A nanobody against an acidic site on a barstar family protein

The site on this bacterial barstar family protein mixes aspartate and glutamate side chains with tryptophans and aliphatic residues, mostly on helices. The chemical problem is to cover the nonpolar surface without stripping water from carboxylates and leaving them with no partner.

Target sequence: MYVLPEGLARVPDFFRAIKSGLPLDPPLTGDRNWDALADSLWEGLNALEDGRIAIVWPQVHVGADAELATAVDVLDQVAGLLADPDATVGRPKVVHVILT

Starting nanobody (VHH) sequence: QVQLQESGGGLVQAGGSLRLSCAASGSILSKLSNGWYRQAPGKEREFVAGISWLGSTEYADSVKGRFTISRDNDTVYLQMNSLKPEDTAVYYCAARATSYFYDLSRIIYWGQGTQVTVSS

The predicted pose of the binder on its target:
């Protein structure tokens, strides 16, 4: 289980939280490239031995929704792609993205 | 095993246009990053154009402004304009979970290839 910091309100803070808390392959050097984040996160999570993964994002800030709506969409799409047997060559994972 | 199928290749005069298509059974192409690659005789296979699973596009310098990649649900297209003899190659469609287009070792699915020949 991976737990993000509470009250992330800005995109650079979200990138920093992912870089420090989640497995990334390769490591990210920037804080604004959504393709690079999605790619690295998918590869890092796919390499884990665990077949079940949970990412918990507490207190998603409503007032910054426009900037962070993309972040939620990206996490959801990464989770869906990790669960896809074609994308994972027959080794899909059960991945939950939990917003509290 | 999923197979990708290219179509639209052929013989064309320099300055002409072709549109390549790539299809697969099911909806695999709408979920993955997709790329076009080409291999000329005696050369290594090289990246041409890619579209990420998030929708961003990337092009090799040699084709920028002339080629356009697009995706319509489960079909990926490569529109090739202002064709030159140096564009002559077998063109391959490819699919991958991520958009690291220059790392061919991470390609999950390759098509059979379609010949494009540009006469001077």
């Amino acid at each position: 289980m991976y737990v993000l910091p509470e009250g992330l309100a800005r995109v650079p803070d979200f990138f920093r939280a992912i870089k420090s808390g989640l497995p990334l392959d390769p490591p990210l050097t920037g804080d604004r490239n959504w393709d690079a984040l999605a790619d690295s996160l998918w590869e890092g999570l796919n390499a884990l031995e665990d077949g079940r993964i949970a990412i918990v994002w507490p207190q998603v800030h409503v007032g910054a929704d426009a900037e962070l709506a993309t972040a939620v969409d990206v996490l959801d799409q990464v989770a869906g792609l990790l669960a896809d047997p074609d994308a994972t060559v027959g080794r899909p994972k059960v991945v939950h993205v939990i917003l509290t | 095993q999923v197979q990708l199928q290219e179509s639209g290749g052929g013989l064309v005069q320099a300055g002409g246009s072709l549109r390549l298509s790539c299809a697969a059974s099911g909806s695999i192409l709408s979920k993955l990053s997709n790329g076009w690659y080409r291999q000329a005789p005696g050369k290594e296979r090289e990246f041409v154009a890619g579209i990420s699973w998030l929708g961003s596009t990337e092009y090799a310098d040699s084709v920028k402004g002339r080629f356009t990649i697009s995706r319509d649900n489960d079909t990926v297209y490569l529109q090739m304009n202002s064709l030159k003899p140096e564009d002559t190659a077998v063109y391959y469609c490819a699919a991958r979970a991520t958009s690291y287009f220059y790392d061919l070792s991470r390609i999950i699915y390759w098509g059979q290839g379609t010949q494009v020949t540009v006469s001077s």

All structures and binding effects here are predictions from modelled interfaces, and none is measured. Numbering runs sequentially along each chain, without an antibody scheme. Each variant adds one mutation to the template, which is the best design so far and initially the starting nanobody.

Y to F at position 109 versus the template is a tie in predicted binding. The binder's Y109, in CDR3, hydrogen bonds to the backbone of target D86. Phenylalanine lacks the hydroxyl and simply rests against that residue, while binder I28 loses touch with it. The hydrogen bond appears dispensable when a ring remains, and the template keeps Y109.

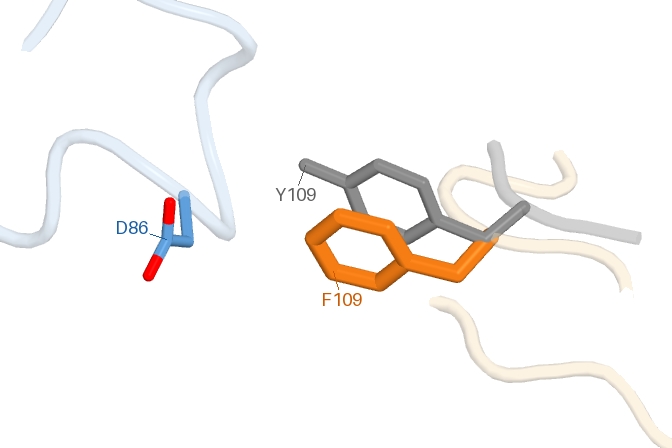
Y to F at position 109 beside target D86, with the old side chain gray, the new one orange and target residues blue. Dashes in these pictures mark polar contacts in a single prediction; the discussion ignores those that don't recur across predictions.

Checked in silico, S to E at position 56 looks like a wash. This CDR2 serine hydrogen bonds to target D35. Glutamate still touches D35 but brings a negative charge close to another. That would normally be unfavorable, so the contacts do not explain the tie. S56 stays.

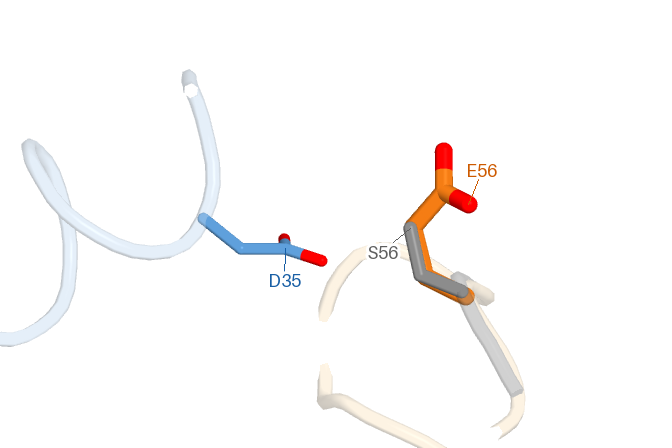
S to E at position 56, with target D35.

With W to N at position 53 on the binder, predicted binding is flat. The CDR2 tryptophan lies against target A38, Q77, V78 and L81 and hydrogen bonds to D39. Asparagine only grazes Q77 and L81, while binder V2 picks up target D86. The large ring seems to contribute less than its footprint suggests, though the template retains it.

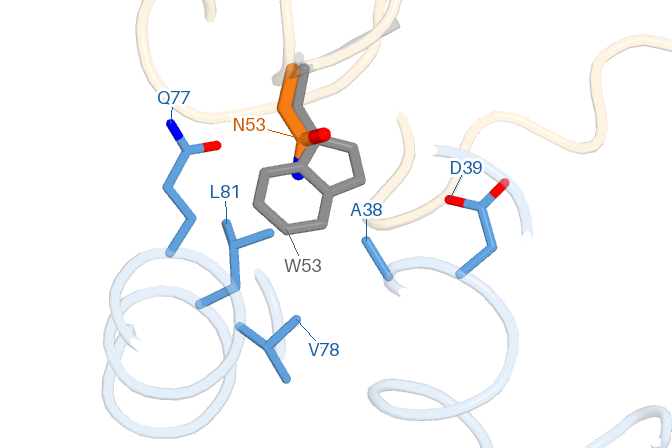
W to N at position 53, with target A38, D39, Q77, V78 and L81.

For S to T at position 99, the prediction is that binding improves. Both residues hydrogen bond to target D39 through backbone and side chain, and threonine adds close contact with D35 and D39. Its methyl group plausibly fills space without sacrificing the hydroxyl. Elsewhere, binder I108 replaces I28 against target D86, binder W53 leaves A38, and binder Y100 loses its bond to the S40 backbone. This CDR3 mutation enters the template.

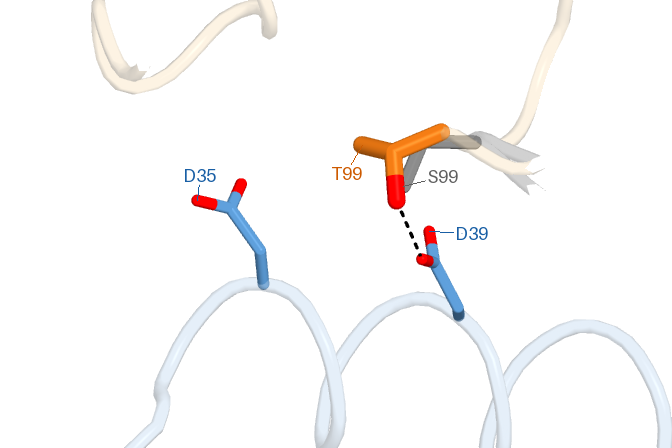
S to T at position 99, with target D35 and D39.

My read of the model for L to K at position 32 is a probable gain in affinity. In the current template, this CDR1 leucine only brushes target Q77 and L81. Lysine lies along L81 and forms a salt bridge with D84, in a target loop. It likely suits this spot because its hydrocarbon stem covers the leucine while its amine reaches the acid. Binder Y100 loses contact with target E43, but K32 is carried forward.

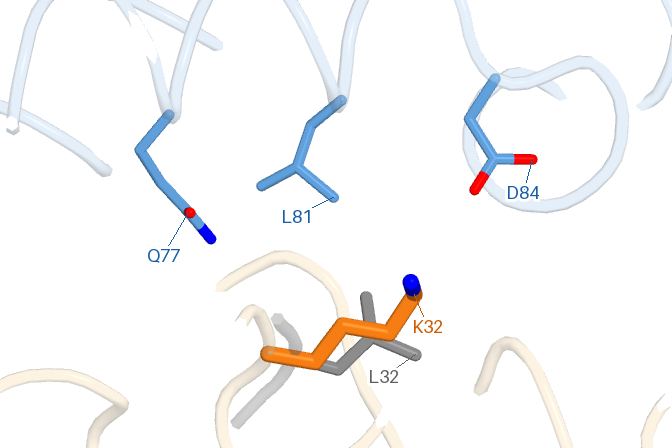
L to K at position 32, with target Q77, L81 and D84.

Comparing L to Q at position 54 with the template, the predicted advantage goes to the template. The CDR2 leucine touches target W34 and D35, whereas glutamine keeps only D35. The likely cost is the lost nonpolar contact with the tryptophan, which the amide does not offset with a hydrogen bond. L54 stays.

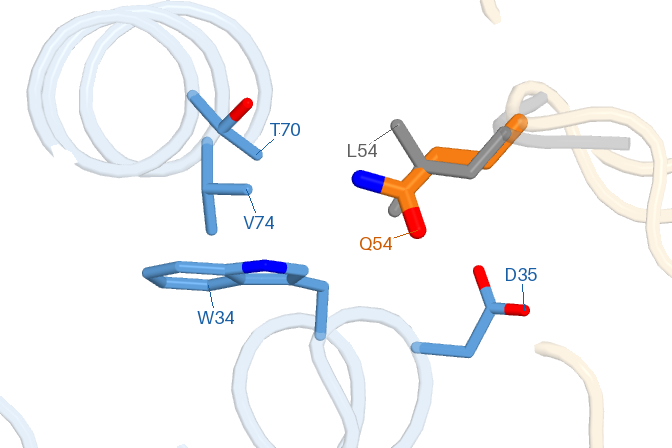
L to Q at position 54, with target W34, D35, T70 and V74.

In silico, K to L at position 31 looks like a downgrade. The template's K31, in CDR1, hydrogen bonds through its backbone to target Q77. With leucine, the binder repositions and residue 31 meets D86 instead. Binder K32 loses its salt bridge to D84, T98 leaves target W42, and W53 trades target V74 for A38 and V78. Since the original bond uses the backbone, the lysine side chain may help indirectly, perhaps by favoring this orientation on an acidic surface. It is retained.

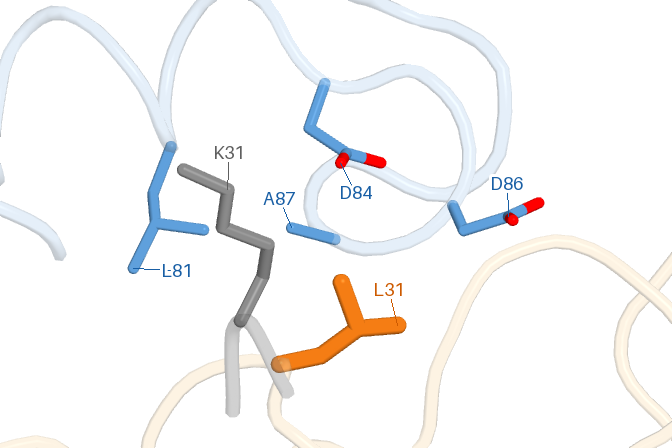
K to L at position 31, with the old binder laid onto the new pose and target L81, D84, D86 and A87 drawn.

A to N at position 97 sends predicted binding far below the template's. This CDR3 alanine sits against target W42. The asparagine variant yields no reliable model of the complex, so its contacts cannot be interpreted. A larger, polar group may be hard to accommodate against the indole ring, and the mutation is dropped.

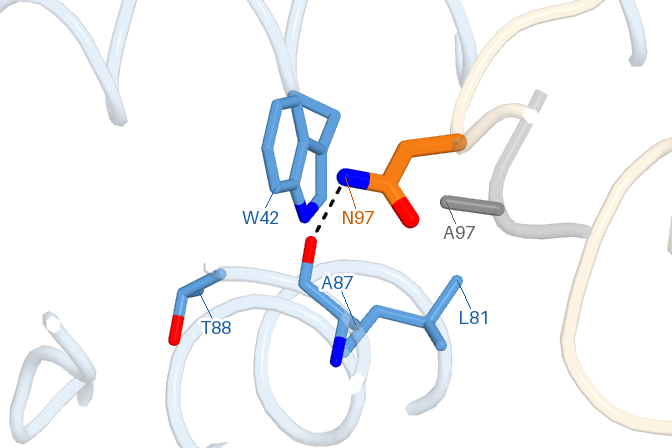
A to N at position 97, with target W42, L81, A87 and T88.

With A to F at position 97, modelled binding worsens sharply. Phenylalanine touches target A87 instead of W42, and the binder settles differently. Binder K31 loses its bond to Q77, K32 loses its salt bridge to D84, and W53 moves from target V74 to A38 and L81. The ring is probably too bulky for the space alanine occupies. The template is unchanged.

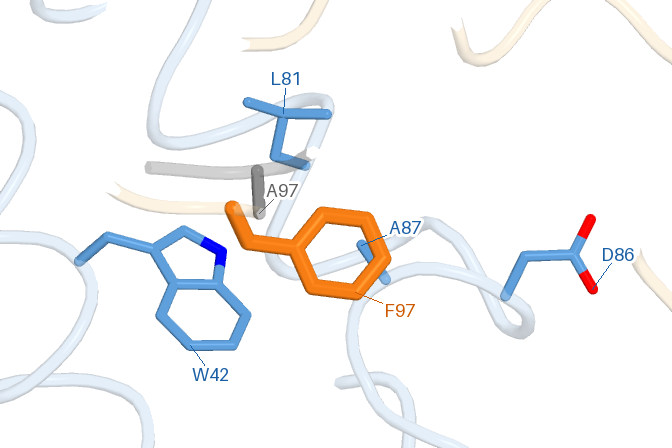
A to F at position 97, with target W42, L81, D86 and A87.

A to V at position 97 reads as a probable gain in computed affinity. Valine keeps the contact with target W42 and also reaches A87, although neighboring binder T98 gives up its own contact with W42. Taken with asparagine and phenylalanine, this suggests a small nonpolar space that alanine underfills. V97 joins the template.

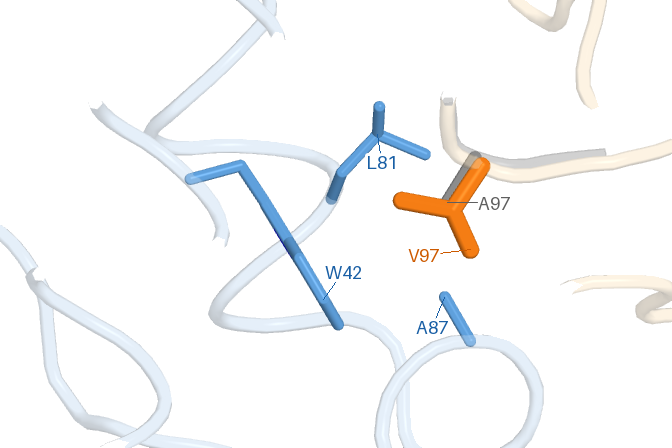
A to V at position 97, with target W42, L81 and A87.

W to F at position 53 against the template comes out as a predicted tie. By now the tryptophan rests on target D73, V74 and Q77. Phenylalanine keeps V74 and Q77, and binder L54 gains target T70. Like the earlier asparagine, this suggests the indole is not essential, though W53 remains.

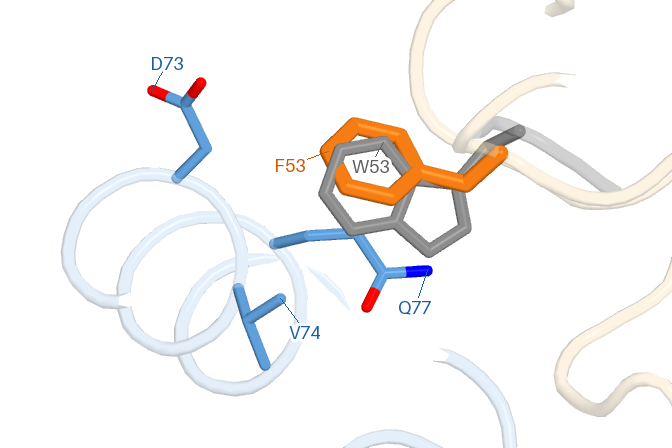
W to F at position 53, with target D73, V74 and Q77.

Tested computationally, Y to R at position 102 makes no apparent difference. Neither side chain has a persistent target contact from this CDR3 position. Positive charge seems to bring little without an acid in reach, even on this target. Y102 stays.

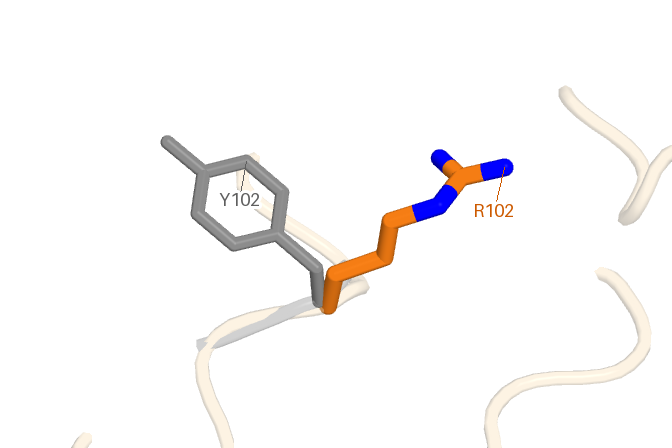
Y to R at position 102, with no target residue near enough to draw.

T to V at position 99 puts predicted binding far down. Valine has nearly the shape of threonine but carries a methyl in place of the hydroxyl. It touches target D35 and A36 and keeps the backbone bond to D39, but the side-chain bond is gone. The binder also moves, and its T98 loses target E43. This points to the hydroxyl as an important partner for the D39 carboxylate, and T99 is kept.

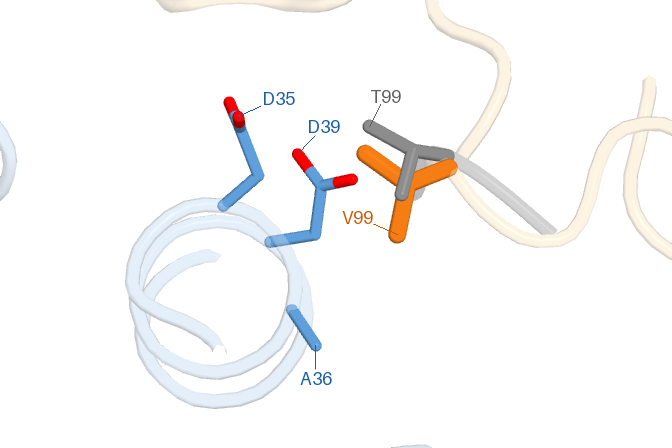
T to V at position 99, with the old binder laid onto the new pose and target D35, A36 and D39 drawn.

For S to A at position 33, binding is predicted to hold. This CDR1 residue makes no consistent target contact in either form, so its hydroxyl seems to have little role at the interface. The template keeps serine.

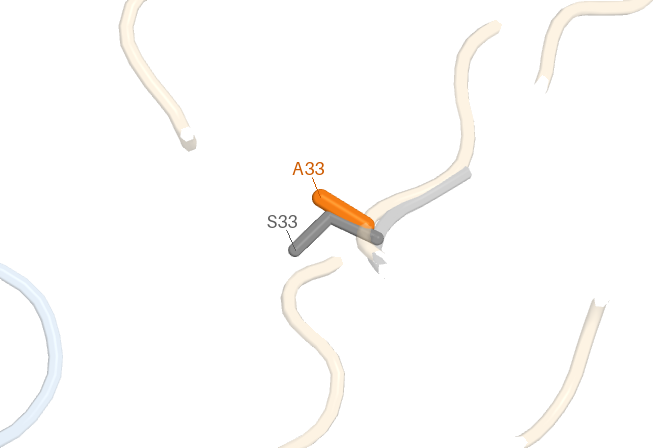
S to A at position 33, with no target residue near enough to draw.

The model's reading of S to V at position 52 is a probable large loss in affinity. The CDR2 serine hydrogen bonds to target D35, which valine can only press against. The binder changes position, losing the contacts of its K32 with D84, W53 with V74 and V97 with W42. New contacts from binder V2, I28 and K31 evidently do not compensate. The lost hydroxyl, the added bulk or both may be responsible, and S52 stays.

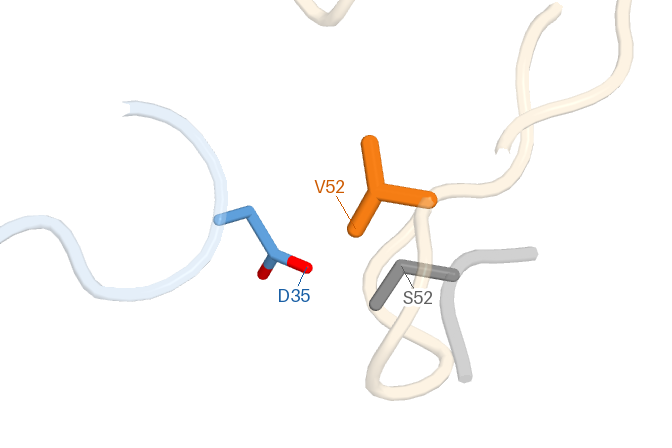
S to V at position 52, with target D35.

T to S at position 99 versus the template is a computed tie. Serine preserves the backbone and side-chain bonds to target D39 but gives up threonine's close fit against D35 and D39. Threonine came out ahead before K32 and V97 were present, so the methyl's benefit may depend on context. The hydroxyl is what both tolerated residues share. T99 remains.

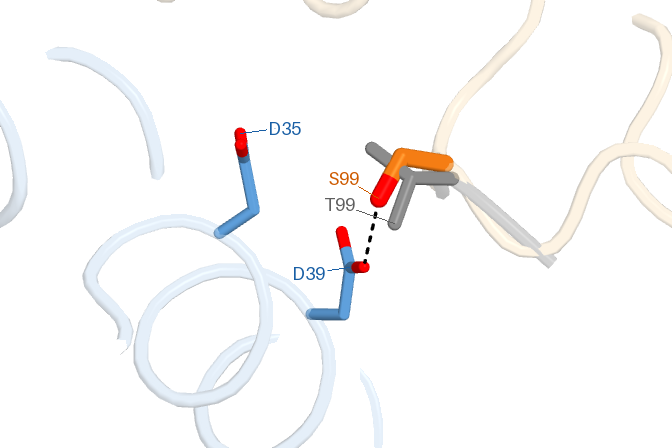
T to S at position 99, with target D35 and D39.

Checked in the model, T to Y at position 98 looks like a severe downgrade. This CDR3 threonine fits against target D39 and E43. Tyrosine reaches P26 in a target loop instead, and the binder is displaced. Its K32 loses D84, W53 loses V74 and V97 loses W42, despite new contacts with target D35, A38 and L81. The ring probably cannot fit where threonine sits, and the mutation is discarded.

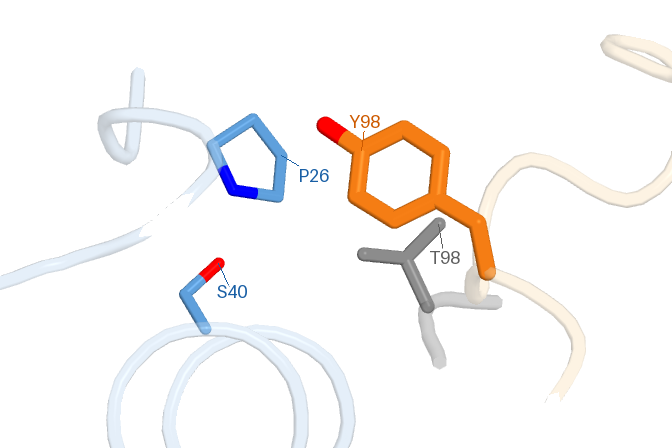
T to Y at position 98, with the old binder laid onto the new pose and target P26 and S40 drawn.

With V to L at position 97 on the binder, expected binding drops steeply. Valine touches target W42 and A87, while leucine loses both and scarcely reaches D39. In the altered arrangement, binder K32, W53 and T98 lose target D84, V74 and E43 respectively. One extra carbon and a different branch point appear to exceed the available room. V97 stays.

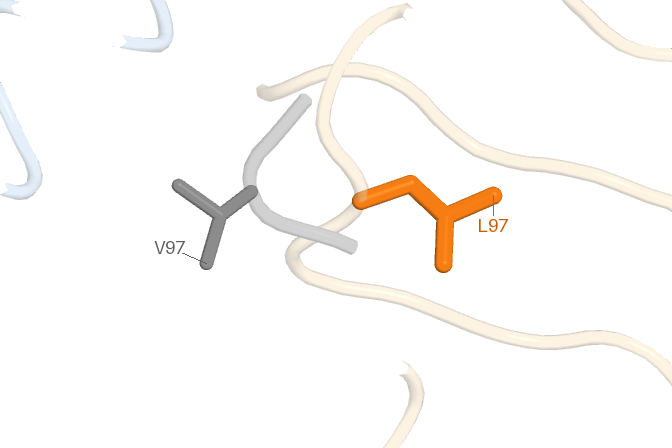
V to L at position 97, with the old binder laid onto the new pose and no target residue near enough to draw.

For T to I at position 98, predicted binding worsens greatly. Threonine lies against target D39 and E43, but the isoleucine variant gives no trustworthy placement to compare. Both substitutes tried here are larger and more hydrophobic than threonine, so either crowding or poor compatibility with the acids could be at work. T98 is kept.

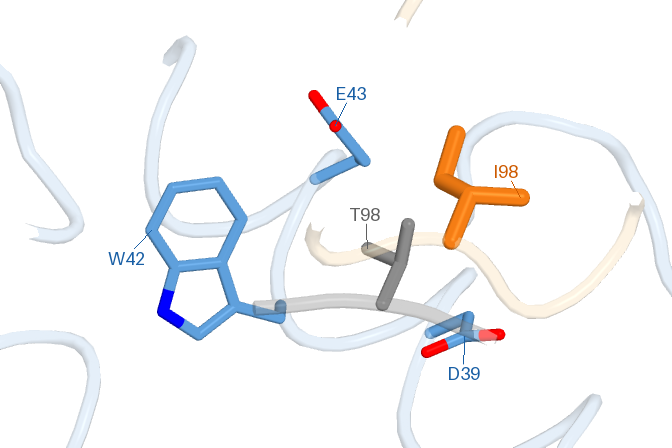
T to I at position 98, with target D39, W42 and E43.

The best design overall carries L to K at position 32, A to V at position 97 and S to T at position 99. It is predicted to bind far better than the starting nanobody, and its interface is modelled with confidence.

Final sequence: QVQLQESGGGLVQAGGSLRLSCAASGSILSKKSNGWYRQAPGKEREFVAGISWLGSTEYADSVKGRFTISRDNDTVYLQMNSLKPEDTAVYYCAARVTTYFYDLSRIIYWGQGTQVTVSS

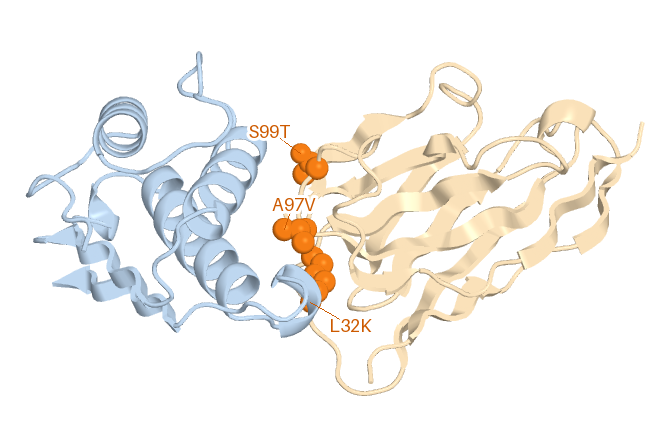
The final complex, with the target pale blue, the binder pale orange and side chains that differ from the start shown as orange spheres.

On this target, the predictions favor small hydroxyl side chains against the helical acids: serine at binder position 52 for D35, threonine or serine at 99 for D39, and threonine at 98 beside D39 and E43. They favor closely fitted nonpolar contacts at the target's tryptophans, with valine at 97 against W42 and A87, and leucine at 54 against W34. In CDR1 they favor lysine at 32, spanning target L81 and D84, and lysine over leucine at 31. Binder R106 forms a salt bridge with target E43 at both the start and the end, but its importance is untested.

Binder positions 33, 53, 56, 102 and 109 tolerate the mutations tried, with no predicted gain. The changes to avoid, according to the models, are replacing the hydroxyl residues at 52, 98 or 99 with hydrophobic ones, putting glutamine at 54, and placing asparagine or anything larger than valine at 97.